Fitting a minibinder to a globin from Burkholderiales

How do you cover a greasy surface when charged side chains are scattered all around it? That is the problem posed by this site on a globin domain-containing protein from Burkholderiales. Its leucines, methionines and aromatic rings prefer to be shielded from water, while its lysine, arginines and acidic residues need either water or a polar partner.

The target's sequence is: MSPEQIHLVRQSFAQVAPVAAQAGALFYAKLFARDPAIQGLFESSDMHMQARKLLDMIGNAVRLLDHPERLDPALRSLGQRHTGYGVQAAHYDTVGAALLETLSDALGGTFTPATREAWTAMYSHVARTMQAGATLPH

The starting binder, 87 residues long, is: MSLAEEFGKRYGNKEMFERFAEILERFYSGEISFDERDEELEKLDRELPGSLIDIYSEYSKKNPKVRKSYLYFFQLFMFLALKRLAQ

The predicted pose of the binder on its target:
């Protein structure tokens, strides 16, 4: 990601952070609408707390965007350790689409084409790095 | 051989596996809330950073109720890992 793209992600995420629980709830609603089978994998009674933790996790990743030497090995390790969970490449695409749609709804007009491209680049990097970890030999 | 013993041989942390299992049992019995469960898991993660993902992987193989929530636990463990790196 370019320094400009990192700036756009950080600037736009700062606008979402105050409404993190609401944004996270919207994300799960869009995710489950896109793939109802995934909903069974989140069989939990408290989606508000899950939504907040999701946004906090995204925030920590956003803080690390200019430190790929720290972020990328962690993502690769997490991807490798989840190889037995049946996560598929199509799941990453569905999650990415739900995330971008959530940001679009939450940010409205401030979700410019440049900001959307920056978030797409971030998510594509995260997803590809985790999937590369998932395919590593032991 | 028990799951805890199998985990202990592979990763050398039978006690941490047993503590993870106890936290989950307390949650599913209704003794602790969803938030209390995650708080206890975060405490366990601080004692042995990065191990919960492997413990969950082994525990969930024999525990279908826990297996059903694997995307939540995956998200939780990503949250804990990235929180440590961001500090």
């Amino acid at each position: 990601m370019s320094p400009e793209q990192i700036h756009l992600v950080r600037q736009s995420f700062a606008q979402v952070a105050p409404v993190a629980a609401q944004a996270g709830a919207l994300f799960y609603a869009k995710l489950f609408a896109r793939d109802p089978a995934i909903q069974g994998l989140f069989e939990s009674s408290d989606m508000h707390m899950q939504a907040r933790k999701l946004l906090d996790m995204i925030g920590n990743a956003v803080r690390l965007l200019d430190h790929p030497e720290r972020l990328d090995p962690a993502l690769r390790s997490l991807g490798q350790r989840h190889t037995g969970y049946g996560v598929q490449a199509a799941h990453y695409d569905t999650v990415g689409a739900a995330l971008l749609e959530t940001l679009s709804d939450a940010l409205g007009g401030t979700f410019t084409p440049a900001t959307r491209e920056a978030w797409t680049a971030m998510y594509s990097h995260v997803a590809r790095t985790m999937q590369a970890g998932a395919t590593l030999p032991h | 051989m028990s799951l805890a013993e199998e985990f202990g041989k592979r990763y050398g942390n039978k006690e941490m596996f047993e503590r993870f299992a106890e936290i989950l049992e307390r949650f599913y019995s209704g003794e602790i809330s969803f938030d209390e469960r995650d708080e206890e898991l975060e405490k366990l993660d601080r004692e042995l950073p990065g191990s919960l993902i492997d413990i969950y992987s082994e525990y969930s193989k024999k525990n279908p109720k826990v297996r059903k929530s694997y995307l939540y636990f995956f998200q939780l463990f990503m949250f804990l890992a990235l929180k440590r790196l961001a500090q």

All structures and binding effects here come from computer predictions, not from measurements.

At the start, the binder lays its fifth helix across the site, from the target's Leu41 and Tyr85 at one end to its Leu64 at the other. The fourth helix sits against the target's Arg81 and Tyr85, and the third reaches its Gln50 and Lys53. Each round makes one or two swaps in the working design, meaning the best so far, and is compared with it. Swaps always refer to binder residues.

Would F79Y be a step backward for this binder? No, it is predicted to be a large step forward, and it enters the working design. On the fifth helix, Phe79 rests against the target's Asp56 and Met57. Tyr79 keeps both and also reaches Lys53, while the binder's Tyr70 and Phe74 gain contacts with the target's Gly86 and Val87, respectively. A ring with a polar tip plausibly suits this partly charged spot, although the gain could also come from those shifts elsewhere.

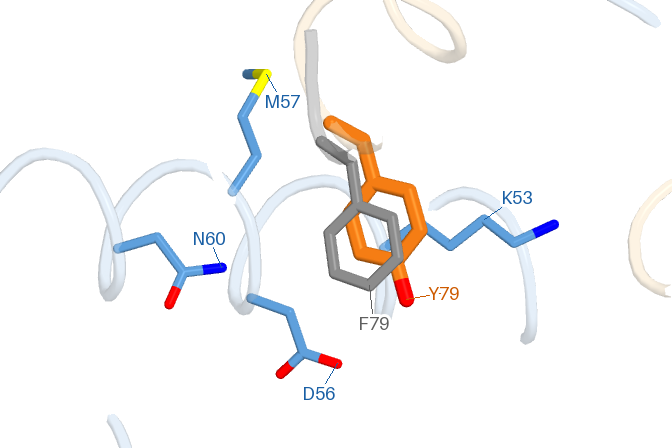
F79Y beside the target's Lys53, Asp56 and Met57, with the old side chain in gray, the new one in orange and target residues in blue. Here and below, any dashes link polar atoms that lie close in one sampled model; the text goes by what most predictions agree on, which may be fewer bonds.

Is the variant with K68Y and Y70F predicted to be the better binder? No, it is predicted to be far worse. In the working design, Lys68 touches the target's Gly40, and Tyr70 hydrogen-bonds to the backbone of the target's Gly86. The variant cannot be placed reliably on the target. Losing the tyrosine hydroxyl may matter, but either of these fifth-helix swaps could be responsible.

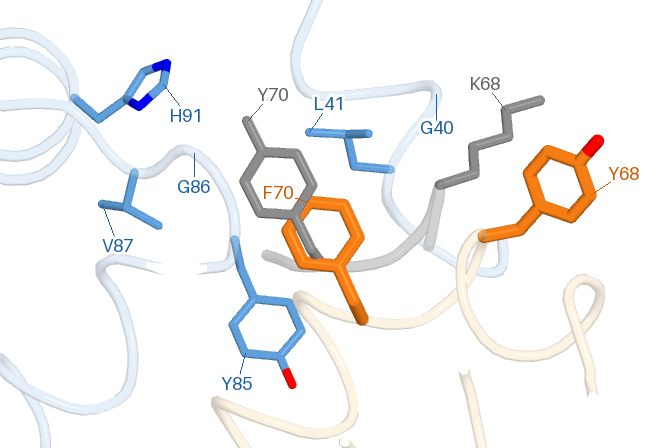
K68Y and Y70F near the target's Gly40, Leu41, Tyr85 and Gly86.

How do I53M and Y70R together change affinity? They probably raise it, according to the prediction, and both carry forward. On the fourth helix, Met53 trades isoleucine's contact with the target's His82 for Leu78, keeping Arg81 and Tyr85. The binder's new Arg70 gives up the target's Gly86 and Val87 but stays against Leu41 and Tyr85, and forms a backbone-to-backbone hydrogen bond with Leu41. The binder's Phe74 also reaches the target's Leu78. Flexible side chains may let the helices settle better, though neither swap can take the credit alone.

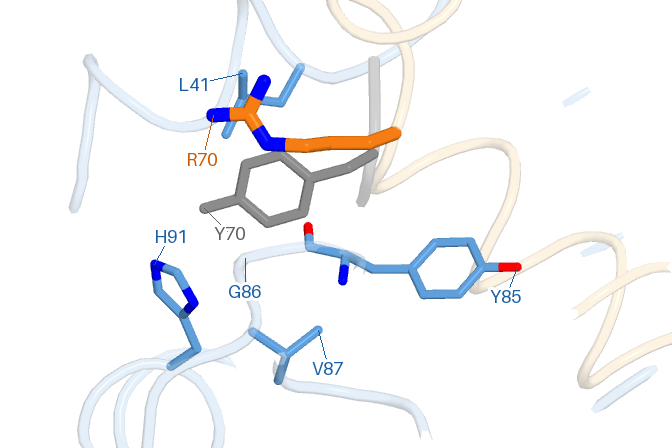
Y70R with the target's Leu41, Tyr85, Gly86 and Val87.

Would the F74I variant bind less well than the working design? Yes, it is expected to bind far less well. From the fifth helix, Phe74 reaches into a pocket formed by the target's Leu78, His82, Tyr85, Val87 and Met130. Isoleucine retains only His82 and Tyr85. Its shape, branched close to the backbone, may fit poorly here, and Phe74 stays.

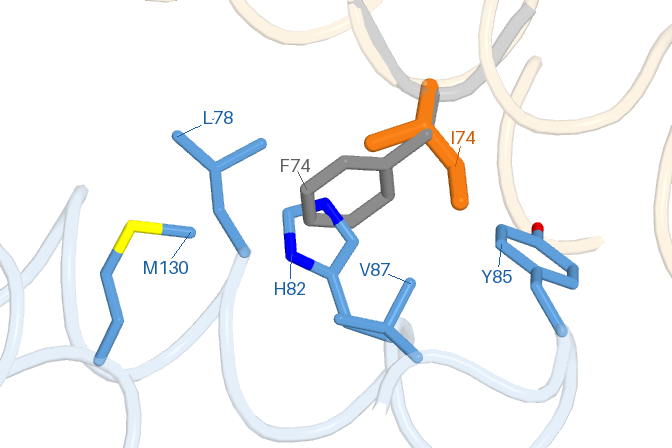
F74I among the target's Leu78, His82, Tyr85, Val87 and Met130.

Would L85I set the binder back? No, the prediction is more like standing still. Near the end of the fifth helix, Leu85 leans on the target's Leu64 and hydrogen-bonds through its backbone to the target's Arg70. Isoleucine loses that bond but touches both residues, apparently an even trade. The working design keeps leucine.

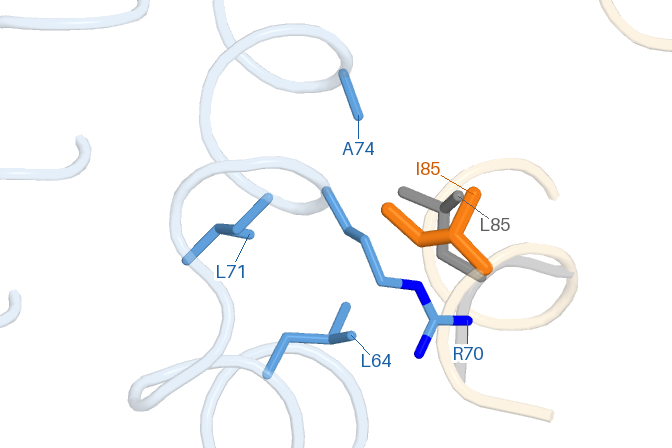
L85I near the target's Leu64, Arg70, Leu71 and Ala74.

Is F74L predicted to make a better binder? No, a comparable one, so Phe74 remains. Like isoleucine, leucine keeps the target's His82 and Tyr85 and loses Leu78, Val87 and Met130, so these contacts do not explain why the two fare so differently. Leucine branches farther from the backbone and generally suits helices better, which may be the distinction.

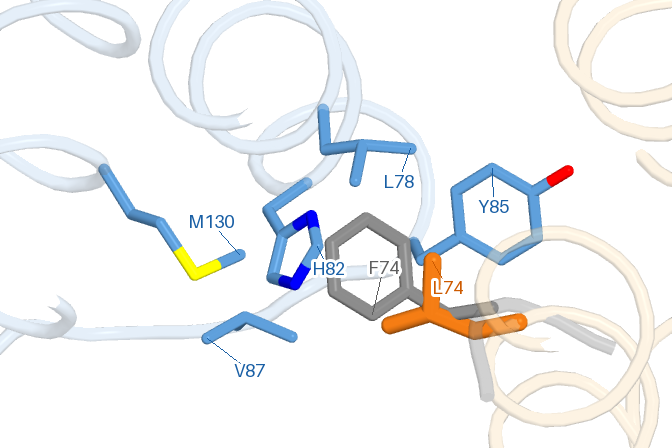
F74L among the target's Leu78, His82, Tyr85, Val87 and Met130.

What do R70F and Y79I do to affinity? They probably lower it sharply, with the computation finding no trustworthy bound arrangement. The pair removes the arginine lying against the target's Leu41 and Tyr85 and the tyrosine spanning its Lys53, Asp56 and Met57. Phenylalanine at binder position 70 has now appeared in two rejected pairs, which is suggestive but does not isolate it.

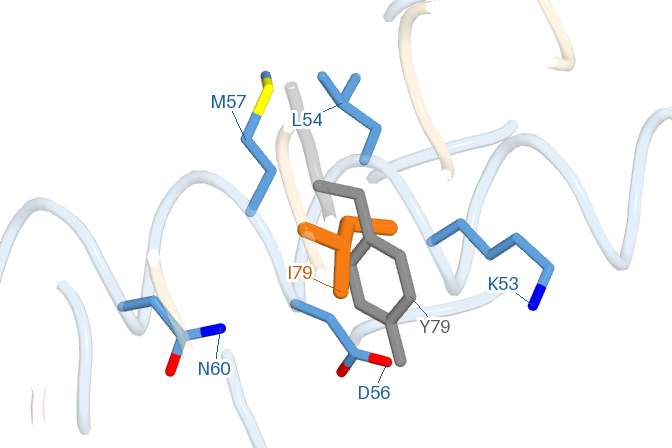
Y79I beside the target's Lys53, Asp56 and Met57.

Would the Q75V variant hold the target less well than the working design? No, about as well in the prediction. In the middle of the fifth helix, Gln75 hydrogen-bonds to the target's Tyr28 and the backbone of its Gln50. Valine can do neither, but keeps the target's Leu54 and adds Lys53, while the binder's Asp38 loses its salt bridge to that lysine. Nonpolar contact may offset the lost polar bonds. Gln75 stays.

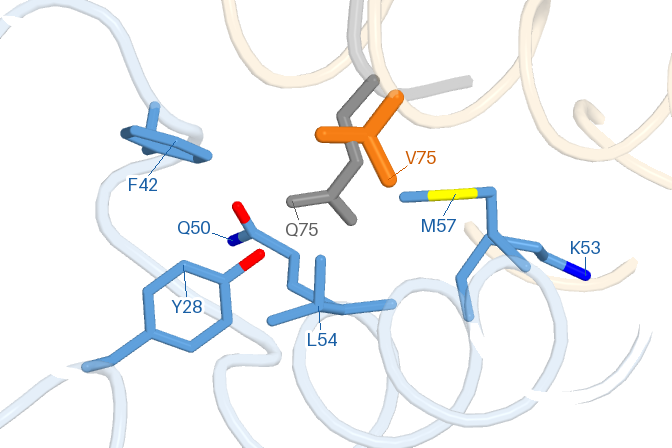
Q75V with the target's Tyr28, Gln50, Lys53 and Leu54.

Would L82M with A86F be a step backward? Yes, predicted binding worsens greatly. Late in the fifth helix, Leu82 only grazes the target around Ala61, and Ala86 sits against the target's Asn60 and Leu64. The variant has no dependable placement from which to read new contacts. A ring replacing a methyl group may crowd the surface, but the methionine could also contribute.

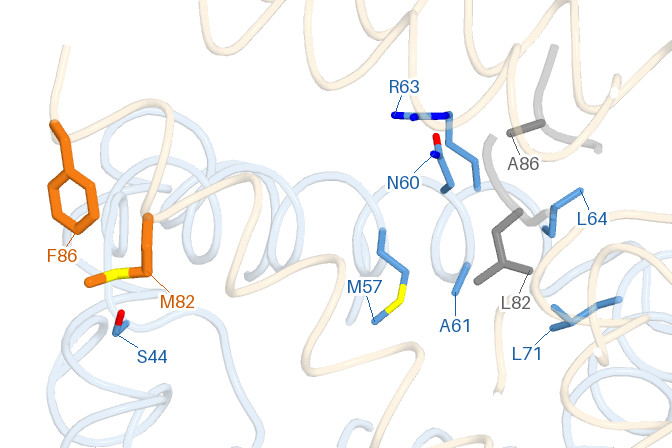
L82M and A86F laid onto the earlier design's pose, near the target's Asn60, Ala61 and Leu64.

Is the variant with D38G and F77W predicted to bind better? No, far worse, and its position on the target is uncertain. Asp38, on the third helix, forms a salt bridge with the target's Lys53, while Phe77, on the fifth, meets the target's Tyr85. Glycine removes the charge and tends to loosen helices, and tryptophan needs more room. Either could account for the drop.

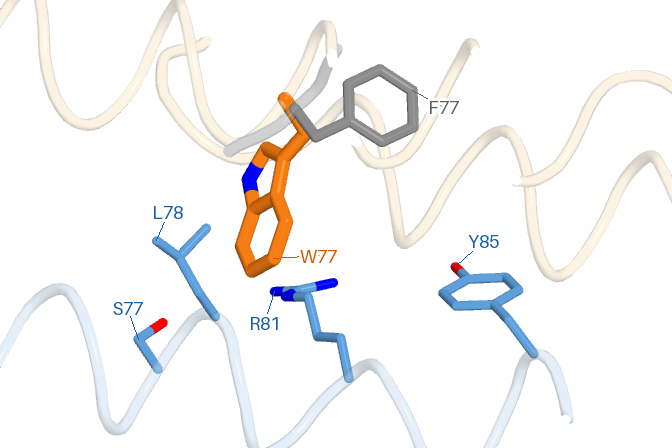
F77W near the target's Ser77, Leu78, Arg81 and Tyr85.

How does M53L change affinity? It probably leaves it unchanged, as modelled. Leucine meets the target's Leu78, Arg81 and Tyr85 just as methionine does, and the backbone hydrogen bond to Tyr85 survives. These similarly sized nonpolar side chains seem interchangeable here, and the working design keeps Met53.

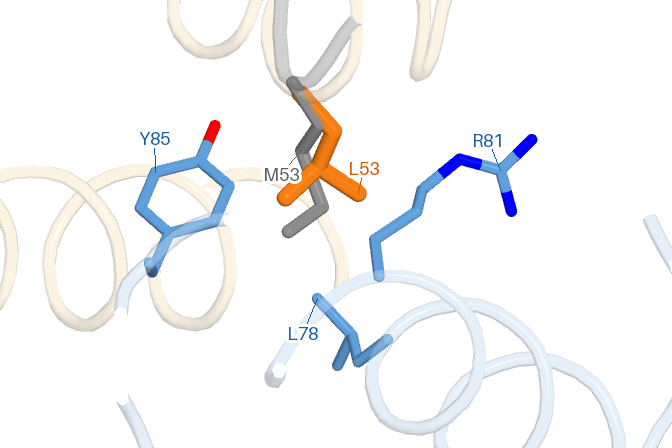
M53L against the target's Leu78, Arg81 and Tyr85.

Would the L85P variant bind less well than the working design? Yes, the prediction is much weaker binding, with no convincing complex. Leu85 offers a side chain to the target's Leu64 and a backbone hydrogen bond to the target's Arg70. Proline lacks the amide hydrogen that a helix relies on, so it may distort the turn that presents both.

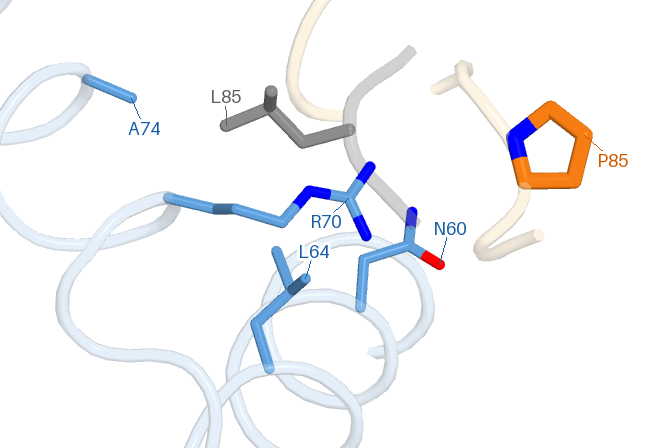
L85P laid onto the earlier design's pose, near the target's Asn60, Leu64 and Arg70.

Would R70E move this binder backward? Yes, a long way in predicted binding. The binder's Arg70 lies along the target's Leu41 and Tyr85, whereas the glutamate variant finds no reliable fit. Glutamate is shorter and negatively charged, which may sit badly near the target's backbone carbonyls. Tyrosine and arginine, both workable here, share a sizeable body and a tip that can donate hydrogen bonds.

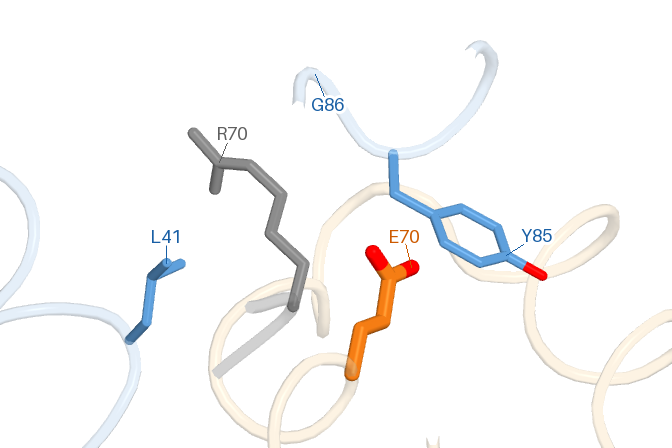
R70E beside the target's Leu41, Tyr85 and Gly86.

Is the L85M variant predicted to be the stronger binder? No, it comes out comparable and is not kept. Methionine preserves leucine's contact with the target's Leu64 and the backbone bond to the target's Arg70, and also nestles against that arginine. The position seems to accept several nonpolar shapes, provided the helix is undisturbed.

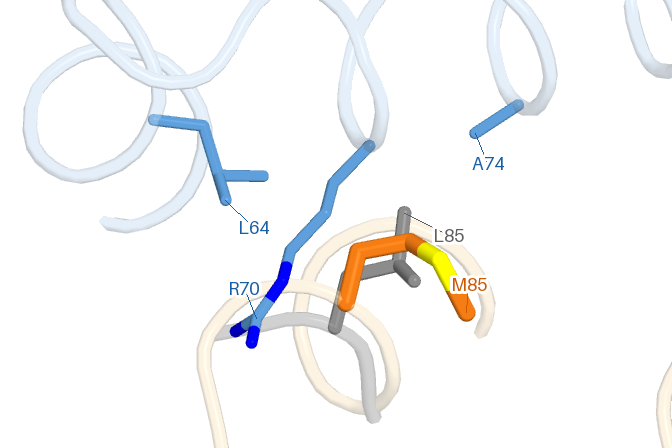
L85M near the target's Leu64, Arg70 and Ala74.

What does Q87R do to affinity? Probably nothing, by the computed comparison. Gln87, at the binder's very tip, only brushes the target's Arg70, and an arginine in its place makes no lasting contact. The side chain likely spends its time in water, and the working design is unchanged.

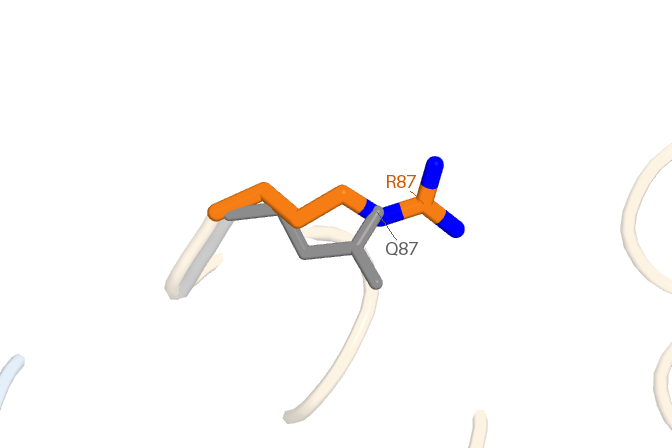
Q87R, with no target residue close enough to be drawn.

Would a variant with D35L and R67K bind less well? No, it is expected to bind about as well, and neither swap is adopted. On the third helix, Leu35 touches the target's Met49 as aspartate does. On the fifth, Lys67 loses arginine's hydrogen bond to the backbone of the target's Gly84 and merely skims Leu41. New contacts from the binder's Leu71 and Phe73, to the target's Val87 and Tyr85 respectively, may compensate.

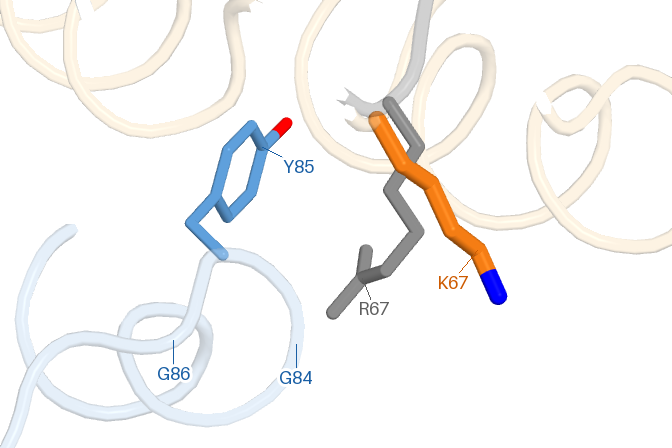
R67K near the target's Gly84, Tyr85 and Gly86.

Would Y79A be a step backward? No, predicted binding roughly stands still, and Tyr79 stays. Alanine keeps the target's Met57 but loses Lys53 and Asp56. Given the large gain from F79Y, the contacts do not explain this. The working design has since acquired I53M and Y70R, so it may now depend less on this position.

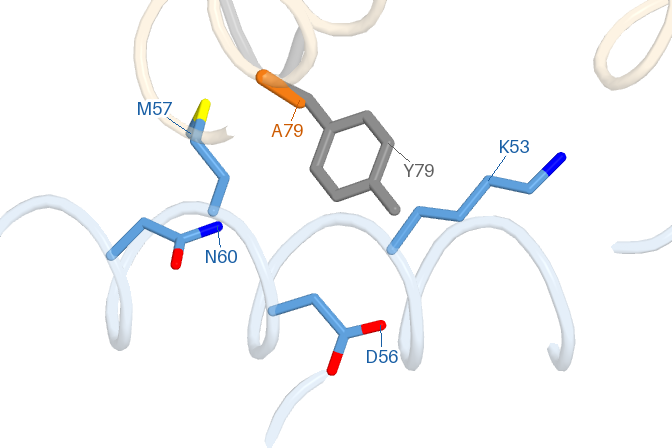
Y79A beside the target's Lys53, Asp56, Met57 and Asn60.

Is M53A predicted to give the better binder? No, the two are comparable, so Met53 remains. Alanine loses the target's Leu78 and picks up His82, while keeping Arg81 and the backbone hydrogen bond to Tyr85. Every residue tried here makes that bond, suggesting that backbone placement matters more than side-chain size.

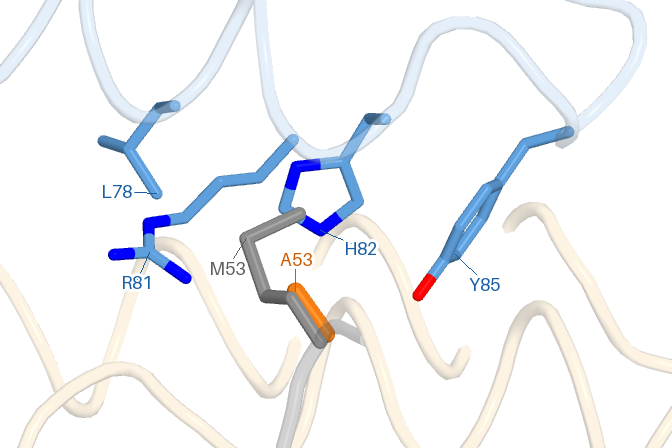
M53A with the target's Leu78, Arg81, His82 and Tyr85.

How does L76F change affinity for the target? It probably raises it, the prediction says, and the swap joins the working design. Both leucine and phenylalanine at this fifth-helix position touch the target's Lys53, but the binder's Asp38 now presses against that lysine as well as pairing with its charge. A flat ring may support the lysine's hydrocarbon stem better, though the contacts change too little to be sure.

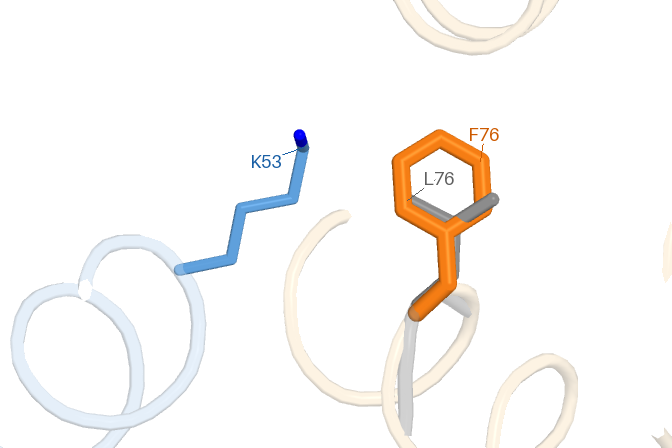
L76F beside the target's Lys53.

The best design overall carries I53M, Y70R, L76F and F79Y. It is predicted to bind far better than the start, with a confidently modelled interface.

Its sequence is: MSLAEEFGKRYGNKEMFERFAEILERFYSGEISFDERDEELEKLDRELPGSLMDIYSEYSKKNPKVRKSRLYFFQFFMYLALKRLAQ

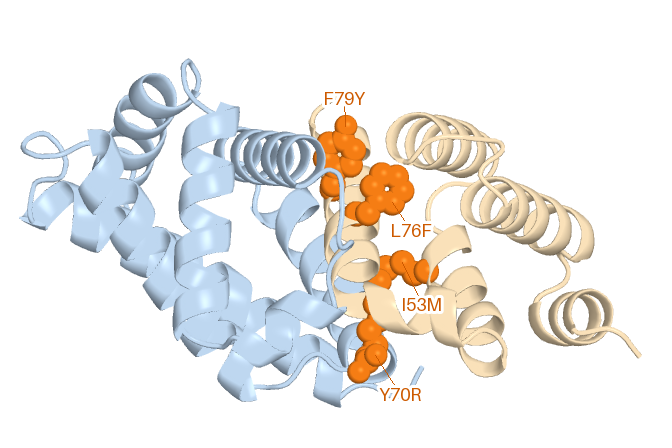
The final complex, with the target in pale blue, the binder in pale orange and side chains that differ from the start as orange spheres.

So what does this target want? The predictions favor an intact helix with a nonpolar center, where the binder's Phe74 and Met78 meet the target's Leu78 and Met130. Position 74 takes phenylalanine or leucine. Beside the target's Lys53, they favor phenylalanine at binder position 76 and tyrosine over phenylalanine at 79, although alanine at 79 holds up in a later background. Against the target's Leu41 and Tyr85, binder position 70 does well with arginine or tyrosine, both large with a polar tip.

Other binder positions are more forgiving: 53 accepts methionine, leucine or alanine, 75 accepts glutamine or valine, and 85 accepts leucine, isoleucine or methionine. The clearest things to avoid, by these predictions, are glutamate at 70, isoleucine at 74 and proline at 85. Phenylalanine at 70, glycine at 38 and extra bulk at 77 or 86 also deserve caution, though each fares badly in a paired swap and is never tested alone.